The target is a zinc finger CHC2-type domain-containing protein from Pseudomonadota.

Target sequence: MVRKSLDFAAIERAAMANIETIVRQALPRGKMSGHEYLALNPRRADKHIGSFKVNLRTGKWADFASGDSGGNIISLVSYACDVSYYEAAEHLAKQLGVGGVQHD

Starting minibinder sequence: GPKTAAERYYSSEEAFLDAAQEIDNAMAEILSAVQEGISLEELERLIRDFERLLRELGLDGGAWARKHRADLEEIRREMAQ

Structure prediction before any mutation:
Amino acid sequence: MVRKSLDFAAIERAAMANIETIVRQALPRGKMSGHEYLALNPRRADKHIGSFKVNLRTGKWADFASGDSGGNIISLVSYACDVSYYEAAEHLAKQLGVGGVQHD
Amino acid sequence: GPKTAAERYYSSEEAFLDAAQEIDNAMAEILSAVQEGISLEELERLIRDFERLLRELGLDGGAWARKHRADLEEIRREMAQ
């Protein structure tokens, strides 16, 4: 199967436009708090909600207990689902109907 | 718990997150270039530049940096076959 070329910038823009839906799906045990989404780290046995934060205005995220962090929503999905950056972008492109570039 | 090297290097939450964003942007640029059909030699140069960026930002030892490095190495290996 031929890999599609992805427009990562377009995918991130669409992800930001749908950020509340995406963060709730990726981090289902979280809550909104102002411009942040506060959650448990999905990759460790974390019992304190709030150590994992997503800034809903910028897409930046971090788990300050472990030091894991990323700068956009593609990377958040990559982290939460334990897949490559490309695989996360491909998933978001399909979910949001954007960002695919046809290759011959 | 213990702070990572990146947390000790950066004095503020925002500077730490800005560095993380710069790394993710660089990864996206490399992947875009791969999609355009760069040579193995060019990819190896971009990987060296990426490693230099990680060191300059103090993030070369982090788990996220290691994941990006592993993903890029897999691409390099596929191209070298």
């Amino acid at each position: 199967m031929v890999r599609k070329s992805l427009d990562f910038a377009a995918i991130e823009r669409a992800a930001m436009a749908n950020i509340e839906t995406i963060v709730r799906q990726a981090l289902p045990r979280g809550k909104m708090s102002g411009h942040e989404y506060l959650a448990l780290n999905p990759r460790r046995a974390d019992k304190h909600i709030g150590s994992f934060k997503v800034n809903l205005r910028t897409g930046k995220w971090a788990d300050f207990a472990s030091g894991d962090s990323g700068g956009n929503i593609i990377s958040l999905v990559s982290y939460a689902c334990d897949v490559s950056y490309y695989e996360a972008a491909e998933h978001l492109a399909k979910q949001l109907g954007v960002g695919g570039v046809q290759h011959d | 718990g213990p702070k990572t090297a990146a947390e000790r290097y950066y004095s503020s939450e925002e500077a730490f997150l800005d560095a993380a964003q710069e790394i993710d942007n660089a990864m996206a640029e490399i992947l875009s270039a791969v999609q355009e059909g760069i040579s193995l030699e060019e990819l190896e140069r971009l990987i060296r530049d990426f490693e230099r960026l990680l060191r300059e930002l103090g993030l070369d030892g982090g788990a996220w940096a290691r994941k990006h490095r592993a993903d890029l190495e897999e691409i390099r290996r596929e191209m070298a076959q």

All structures and effects on binding are computed rather than measured, and may be mistaken.

The first candidate combines E7Y and L31F. Binder Glu7, in helix 1, has no stable target contact, while Leu31, in helix 2, rests against target Phe8 and Tyr85. The candidate is predicted to be a weaker hit than the parent sequence, which is retained. Tyr7 reaches target Phe64 and Phe31 adds target Tyr86, but binder Ala28 loses target Phe8 and binder His68 loses target Tyr85. The larger ring at position 31 may disturb neighboring packing, although neither substitution is tested alone.

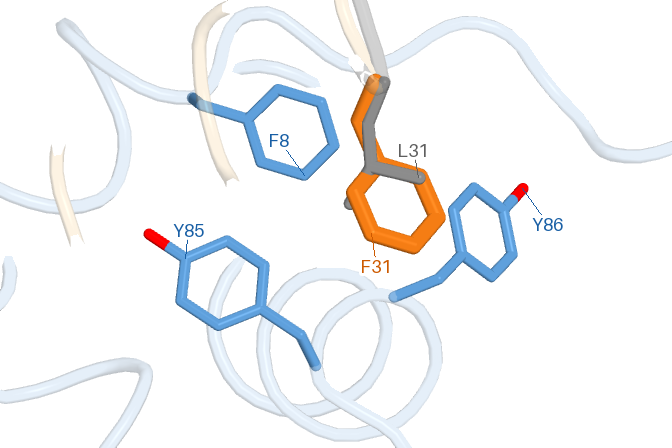
Binder substitution L31F is shown with the old side chain in gray, the new one in orange, and target Phe8, Tyr85 and Tyr86 in blue. In every panel, a dashed line is a polar contact in that particular model; the discussion ignores those that don't recur across predictions.

The next candidate pairs L17R with L31A. Binder Leu17 lies against target Lys60, and Leu31 against target Phe8 and Tyr85. The prediction marks this as probably a worse binder, and it is set aside. The binder cannot be placed reliably, so its new contacts are unknown. Arginine may be repelled by Lys60, and alanine may leave the aromatic patch poorly covered.

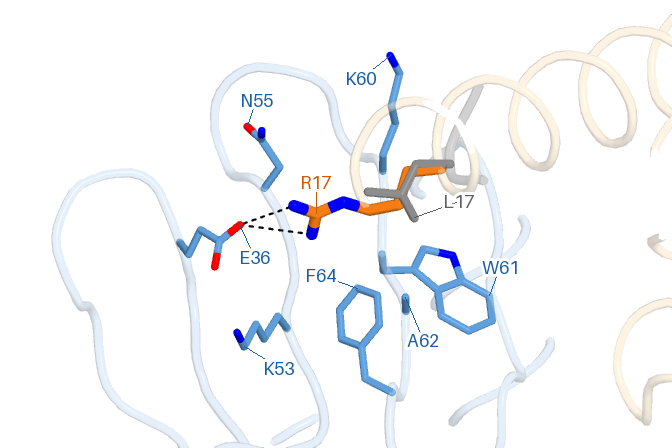
Binder substitution L17R is shown with target residues including Lys53, Lys60, Trp61 and Phe64.

D71R replaces binder Asp71, a helix 4 residue that touches target Ser84. Judged against the parent sequence, this variant's predicted hold on the target is far looser, and Asp71 stays. No dependable binding geometry emerges. A long, positively charged side chain plausibly suits this site much less than a small acidic one.

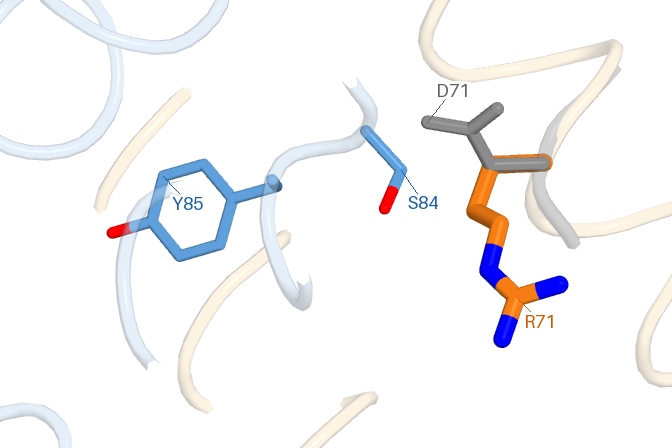
Binder substitution D71R is shown with target Ser84 and Tyr85.

D24L and A63T are introduced together. Binder Asp24 hydrogen bonds to target Ser75 and the backbone of target Gly71, while binder Ala63 only grazes target Asp68. Relative to the parent sequence, the candidate is expected to bind far worse and is dropped. Its placement on the target is uncertain. A leucine side chain cannot form the aspartate's hydrogen bonds, which is a likely cause, though A63T may contribute.

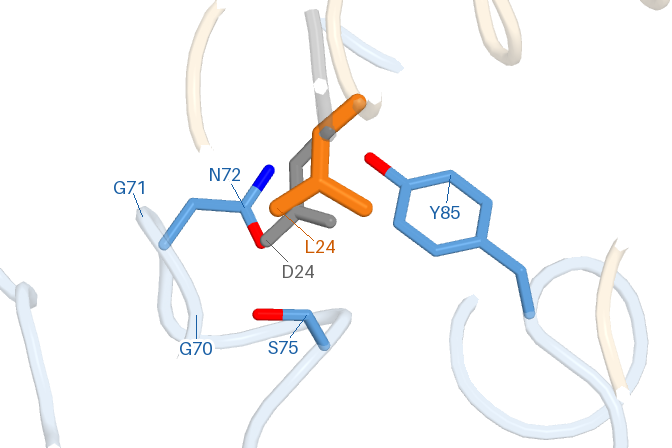
Binder substitution D24L is shown with target Gly70, Gly71, Asn72, Ser75 and Tyr85.

Another candidate combines D18I with D24E. Binder Asp18 forms a salt bridge with target Lys60, and Asp24 bonds to target Gly71 and Ser75. This binder is modelled as a weaker hit than the parent sequence and is not kept. Glu24 preserves those hydrogen bonds, but Ile18 makes no lasting contact and binder Ala28 loses target Tyr85. Either the missing salt bridge or the extra length at position 24 could be responsible.

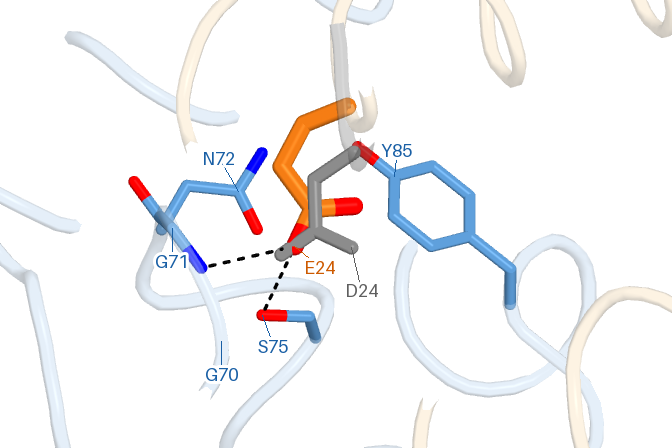
Binder substitution D24E is shown with target Gly70, Gly71, Asn72, Ser75 and Tyr85.

E7D and D18S alter binder Glu7, which has no regular target partner, and Asp18, which pairs with target Lys60. The computed result is probably a neutral change, so the parent sequence stands. Asp7 remains out of contact and Ser18 only brushes Lys60. The Asp18 salt bridge therefore appears dispensable in this setting.

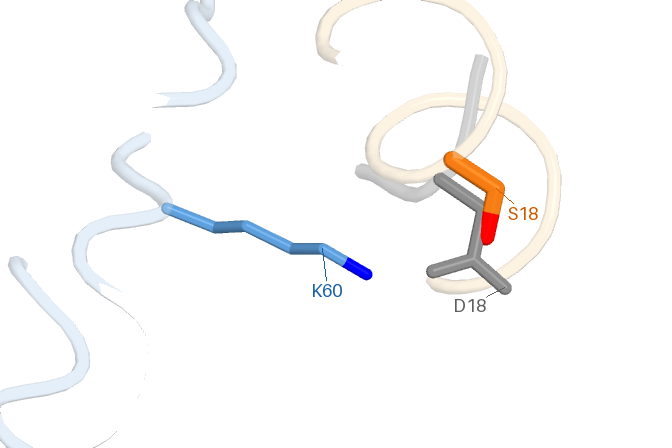
Binder substitution D18S is shown with target Lys60.

D71E lengthens binder Asp71, next to target Ser84, by one methylene group. Judged against the parent sequence, the variant's predicted hold is far firmer, and it becomes the new parent. Glu71 lies along target Ser84 and Tyr85 and hydrogen bonds to the backbone of target Tyr85 and Tyr86. The added reach probably lets the carboxylate meet backbone amide groups that are too distant for aspartate.

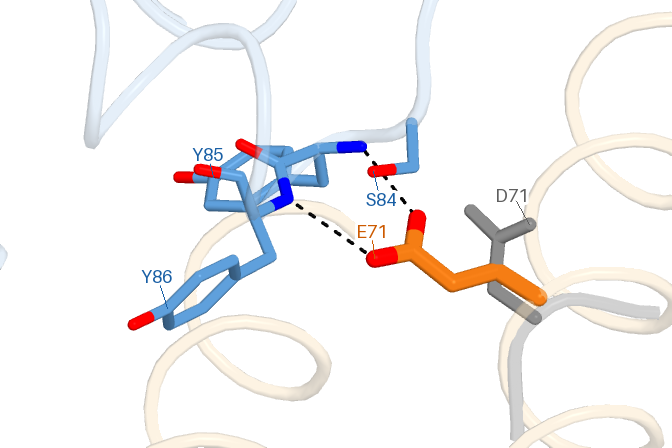
Binder substitution D71E is shown with target Ser84, Tyr85 and Tyr86.

G37A changes binder Gly37, a loop residue with no persistent target contact. Relative to the parent sequence, it is predicted to bind about the same and is not adopted. Ala37 also stays clear of the target, so its methyl group presumably has little to act on.

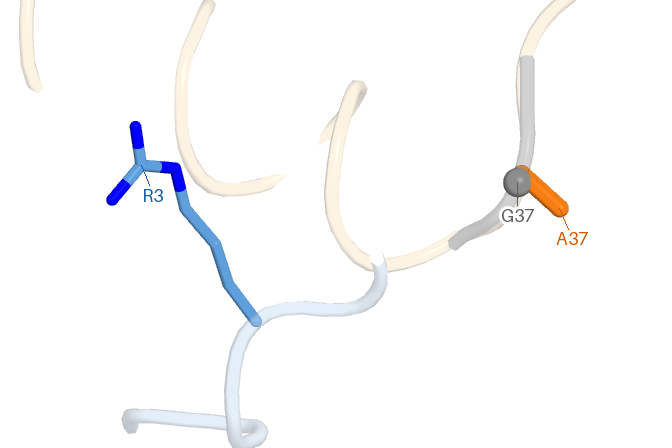
Binder substitution G37A is shown with target Arg3.

E71M replaces binder Glu71, which bonds to the backbone of target Tyr85 and Tyr86. The resulting binder is predicted to be a much weaker hit, and Glu71 is retained. Met71 still touches target Ser84 and Tyr85, but the backbone hydrogen bonds disappear, as does the bond from binder Lys67 to the backbone of target Val83. Since methionine has a similar reach, the benefit of glutamate likely depends on its carboxylate as well as its length.

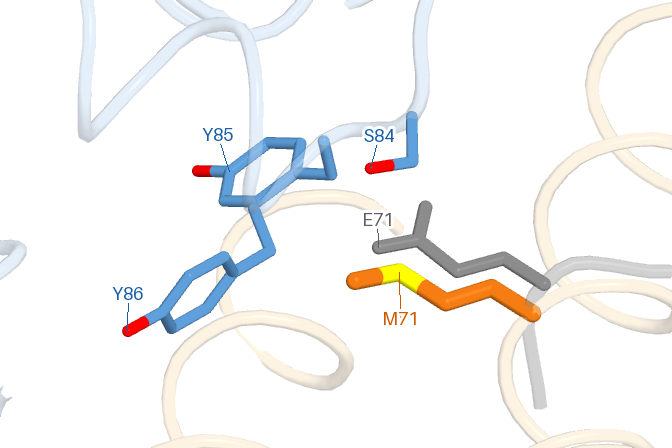
Binder substitution E71M is shown with target Ser84, Tyr85 and Tyr86.

The following candidate carries A6F and M27L. Binder Ala6, in helix 1, has no stable target contact, and Met27, in helix 2, rests on target Tyr85. The prediction marks it as probably a better binder, and both substitutions are carried forward. Phe6 reaches target Phe64 and Leu27 keeps the Tyr85 contact. Elsewhere, binder Phe16 gains target Gly67, while the losses include the hydrogen bond from binder Gln21 to target Gly71. New aromatic packing or a better fit of leucine on the tyrosine ring could explain the gain, but the two cannot be separated.

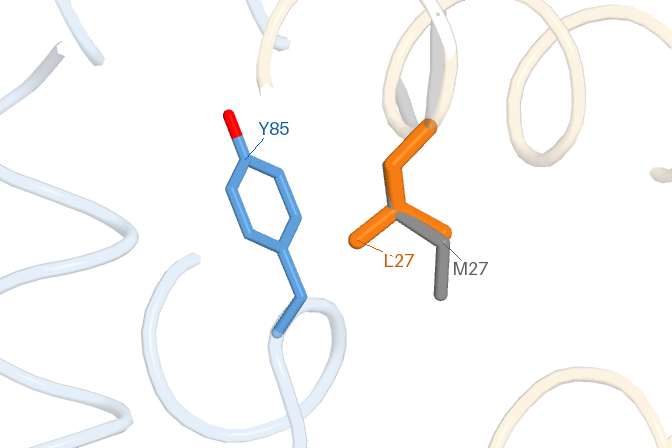
Binder substitution M27L is shown with target Tyr85.

L17N and A20L both fall in helix 2, where binder Leu17 contacts target Lys60 and Trp61, and Ala20 sits against target Ser69 and Gly70. The variant's modelled hold is far looser than that of the parent sequence, and it is discarded. Asn17 keeps only Lys60, while Leu20 retains the alanine's partners. Binder Glu14 loses its salt bridge to Lys60, and binder Phe16 loses target Phe64 and Gly67. Bulk at position 20 may lift the helix off the target strand, and asparagine may give up useful hydrophobic contact.

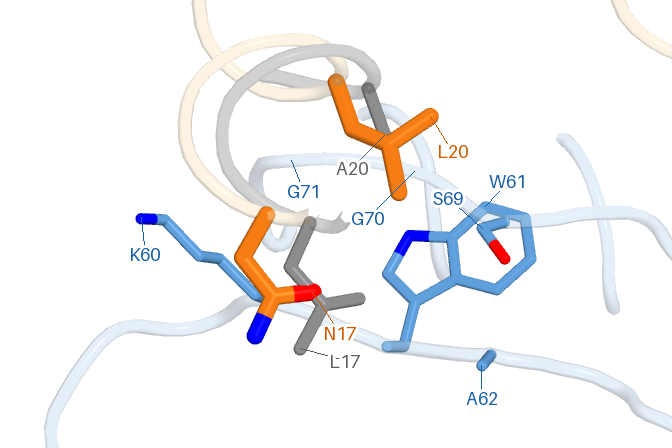
Binder substitutions A20L and L17N are shown with target residues including Lys60, Trp61, Ser69 and Gly70.

E14D shortens binder Glu14, which forms a salt bridge with target Lys60. Relative to the parent sequence, it is expected to bind about the same, so Glu14 remains. Asp14 has no consistent target contact. The bridge seems to add little, perhaps because binder Asp18 also pairs with Lys60.

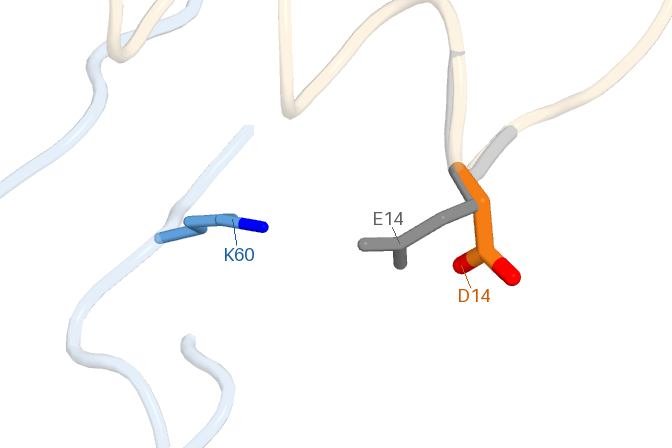
Binder substitution E14D is shown with target Lys60.

A20N is then combined with E71M. Binder Ala20 faces target Ser69 and Gly70, and Glu71 bonds to the backbone of target Tyr85 and Tyr86. This candidate is computed to be a far weaker hit than the parent sequence and is set aside. Asn20 adds a hydrogen bond to Ser69, and binder Gln21 regains its bond to target Gly71, but Met71 again lacks the backbone bonds. Given its earlier effect alone, E71M could account for the decline, and A20N does not rescue it.

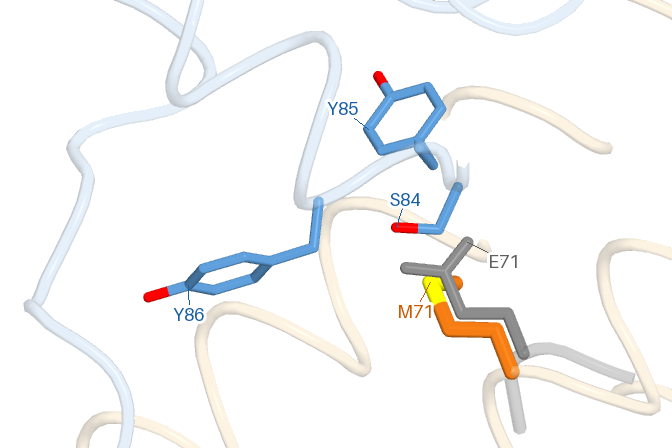
Binder substitution E71M is shown beside target Ser84, Tyr85 and Tyr86.

F16L replaces binder Phe16, whose ring contacts target Phe64, Gly67 and Ser69. The prediction suggests a neutral change, and Phe16 is kept. Leu16 only skims Ser69, and binder Thr4 loses Gly67. Meanwhile, binder Gln21 bonds to the backbone of target Gly71 and binder Gln35 settles against target Leu6, which may offset the lost packing.

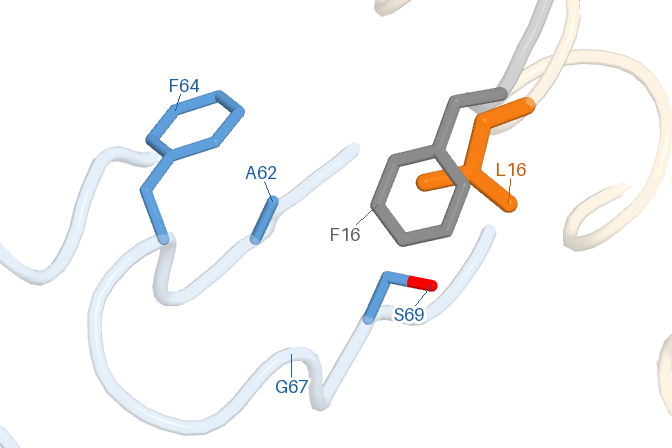
Binder substitution F16L is shown with target Ala62, Phe64, Gly67 and Ser69.

W64Q changes binder Trp64 in helix 4, which in the parent sequence touches target Trp61. Judged against that parent, the variant's predicted hold is firmer, and the substitution is carried forward. Gln64 keeps Trp61 and also contacts target Tyr79. A smaller, flexible side chain may fit more easily among these rings, though the contacts alone do not establish the cause.

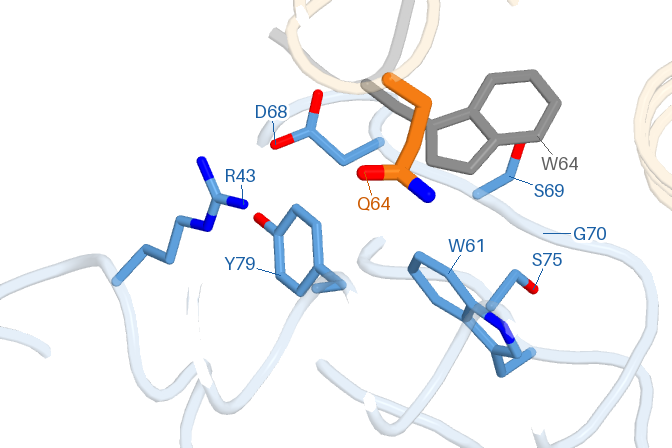
Binder substitution W64Q is shown with target residues including Trp61, Ser75 and Tyr79.

Q21E and G62Q are tested together. Binder Gln21 lies against target Lys60 and Gly71, while binder Gly62, in a loop, has only marginal contact with target Asp68. Relative to the parent sequence, the candidate is predicted to bind about the same and is not adopted. Glu21 forms a salt bridge with Lys60 but leaves Gly71, and Gln62 hydrogen bonds to target Ser69 and the backbone of target Gly67. These polar contacts may only repay the cost of displacing water.

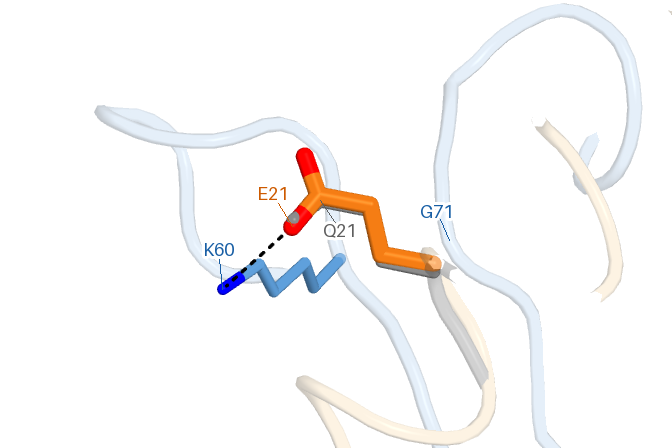
Binder substitution Q21E is shown with target Lys60 and Gly71.

D18E and K67M alter binder Asp18, paired with target Lys60, and binder Lys67, which touches target Val83 and engages target Asp82 through a salt bridge and a backbone hydrogen bond. This binder is predicted to be a comparable hit to the parent sequence, which is retained. Glu18 scarcely reaches Lys60, Met67 rests on Asp82 without polar bonds, and binder Ala63 gains target Tyr79. The salt bridges may contribute little, or the new packing may compensate for them.

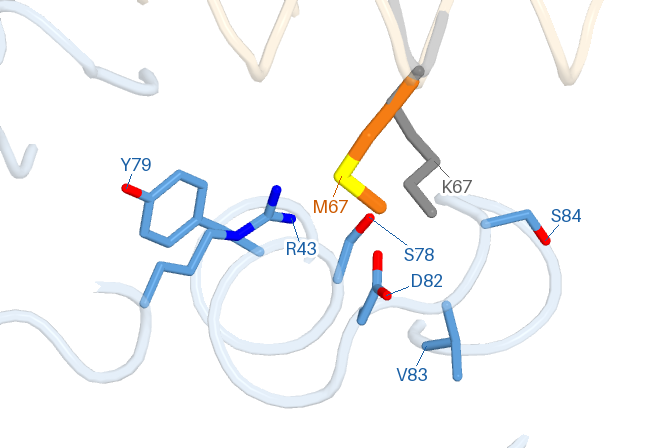
Binder substitution K67M is shown with target residues including Arg43, Tyr79, Asp82 and Val83.

The best design overall carries A6F, M27L, W64Q and D71E. It is predicted to bind far better than the starting sequence, and its interface is modelled with confidence.

Final sequence: GPKTAFERYYSSEEAFLDAAQEIDNALAEILSAVQEGISLEELERLIRDFERLLRELGLDGGAQARKHRAELEEIRREMAQ

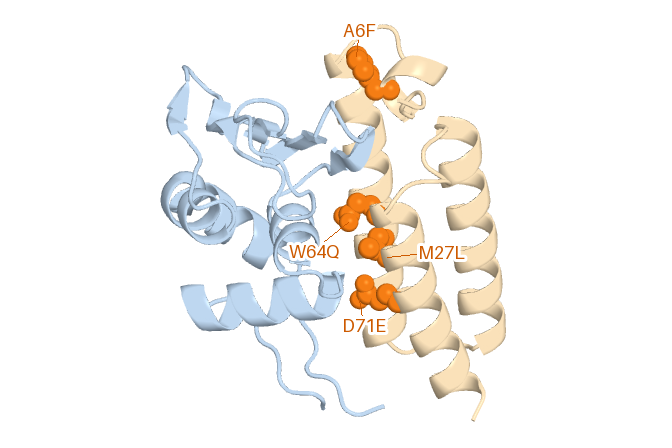
The final complex is shown with the target in pale blue, the binder in pale orange, and side chains that differ from the start as orange spheres.

The predictions favor a binder that presents carboxylates to the target's backbone at a suitable distance. The clearest case is binder Glu71, which reaches the backbone of target Tyr85 and Tyr86. Aspartate, methionine and arginine are all strongly disfavored there. Binder position 24 appears to prefer the shorter aspartate, bonded to target Gly71, Asn72 and Ser75, although leucine and glutamate are tested only alongside other substitutions.

Around these anchors, the favored design covers target Phe8 and Tyr85 with a nonpolar surface formed by binder Leu27, Ala28 and Leu31, and meets target Phe64 with binder Phe6. It also sets binder Leu17 against target Lys60 and Trp61, and the small binder Ala20 against target Ser69 and Gly70. At binder position 64, glutamine is preferred to tryptophan. Paired substitutions suggest avoiding polar or positive residues at binder position 17, bulk at 20, and side chains much larger or smaller than leucine at 31. Individual salt bridges to target Lys60 or Asp82 appear to matter little for predicted binding, and the ring of binder Phe16 is replaceable.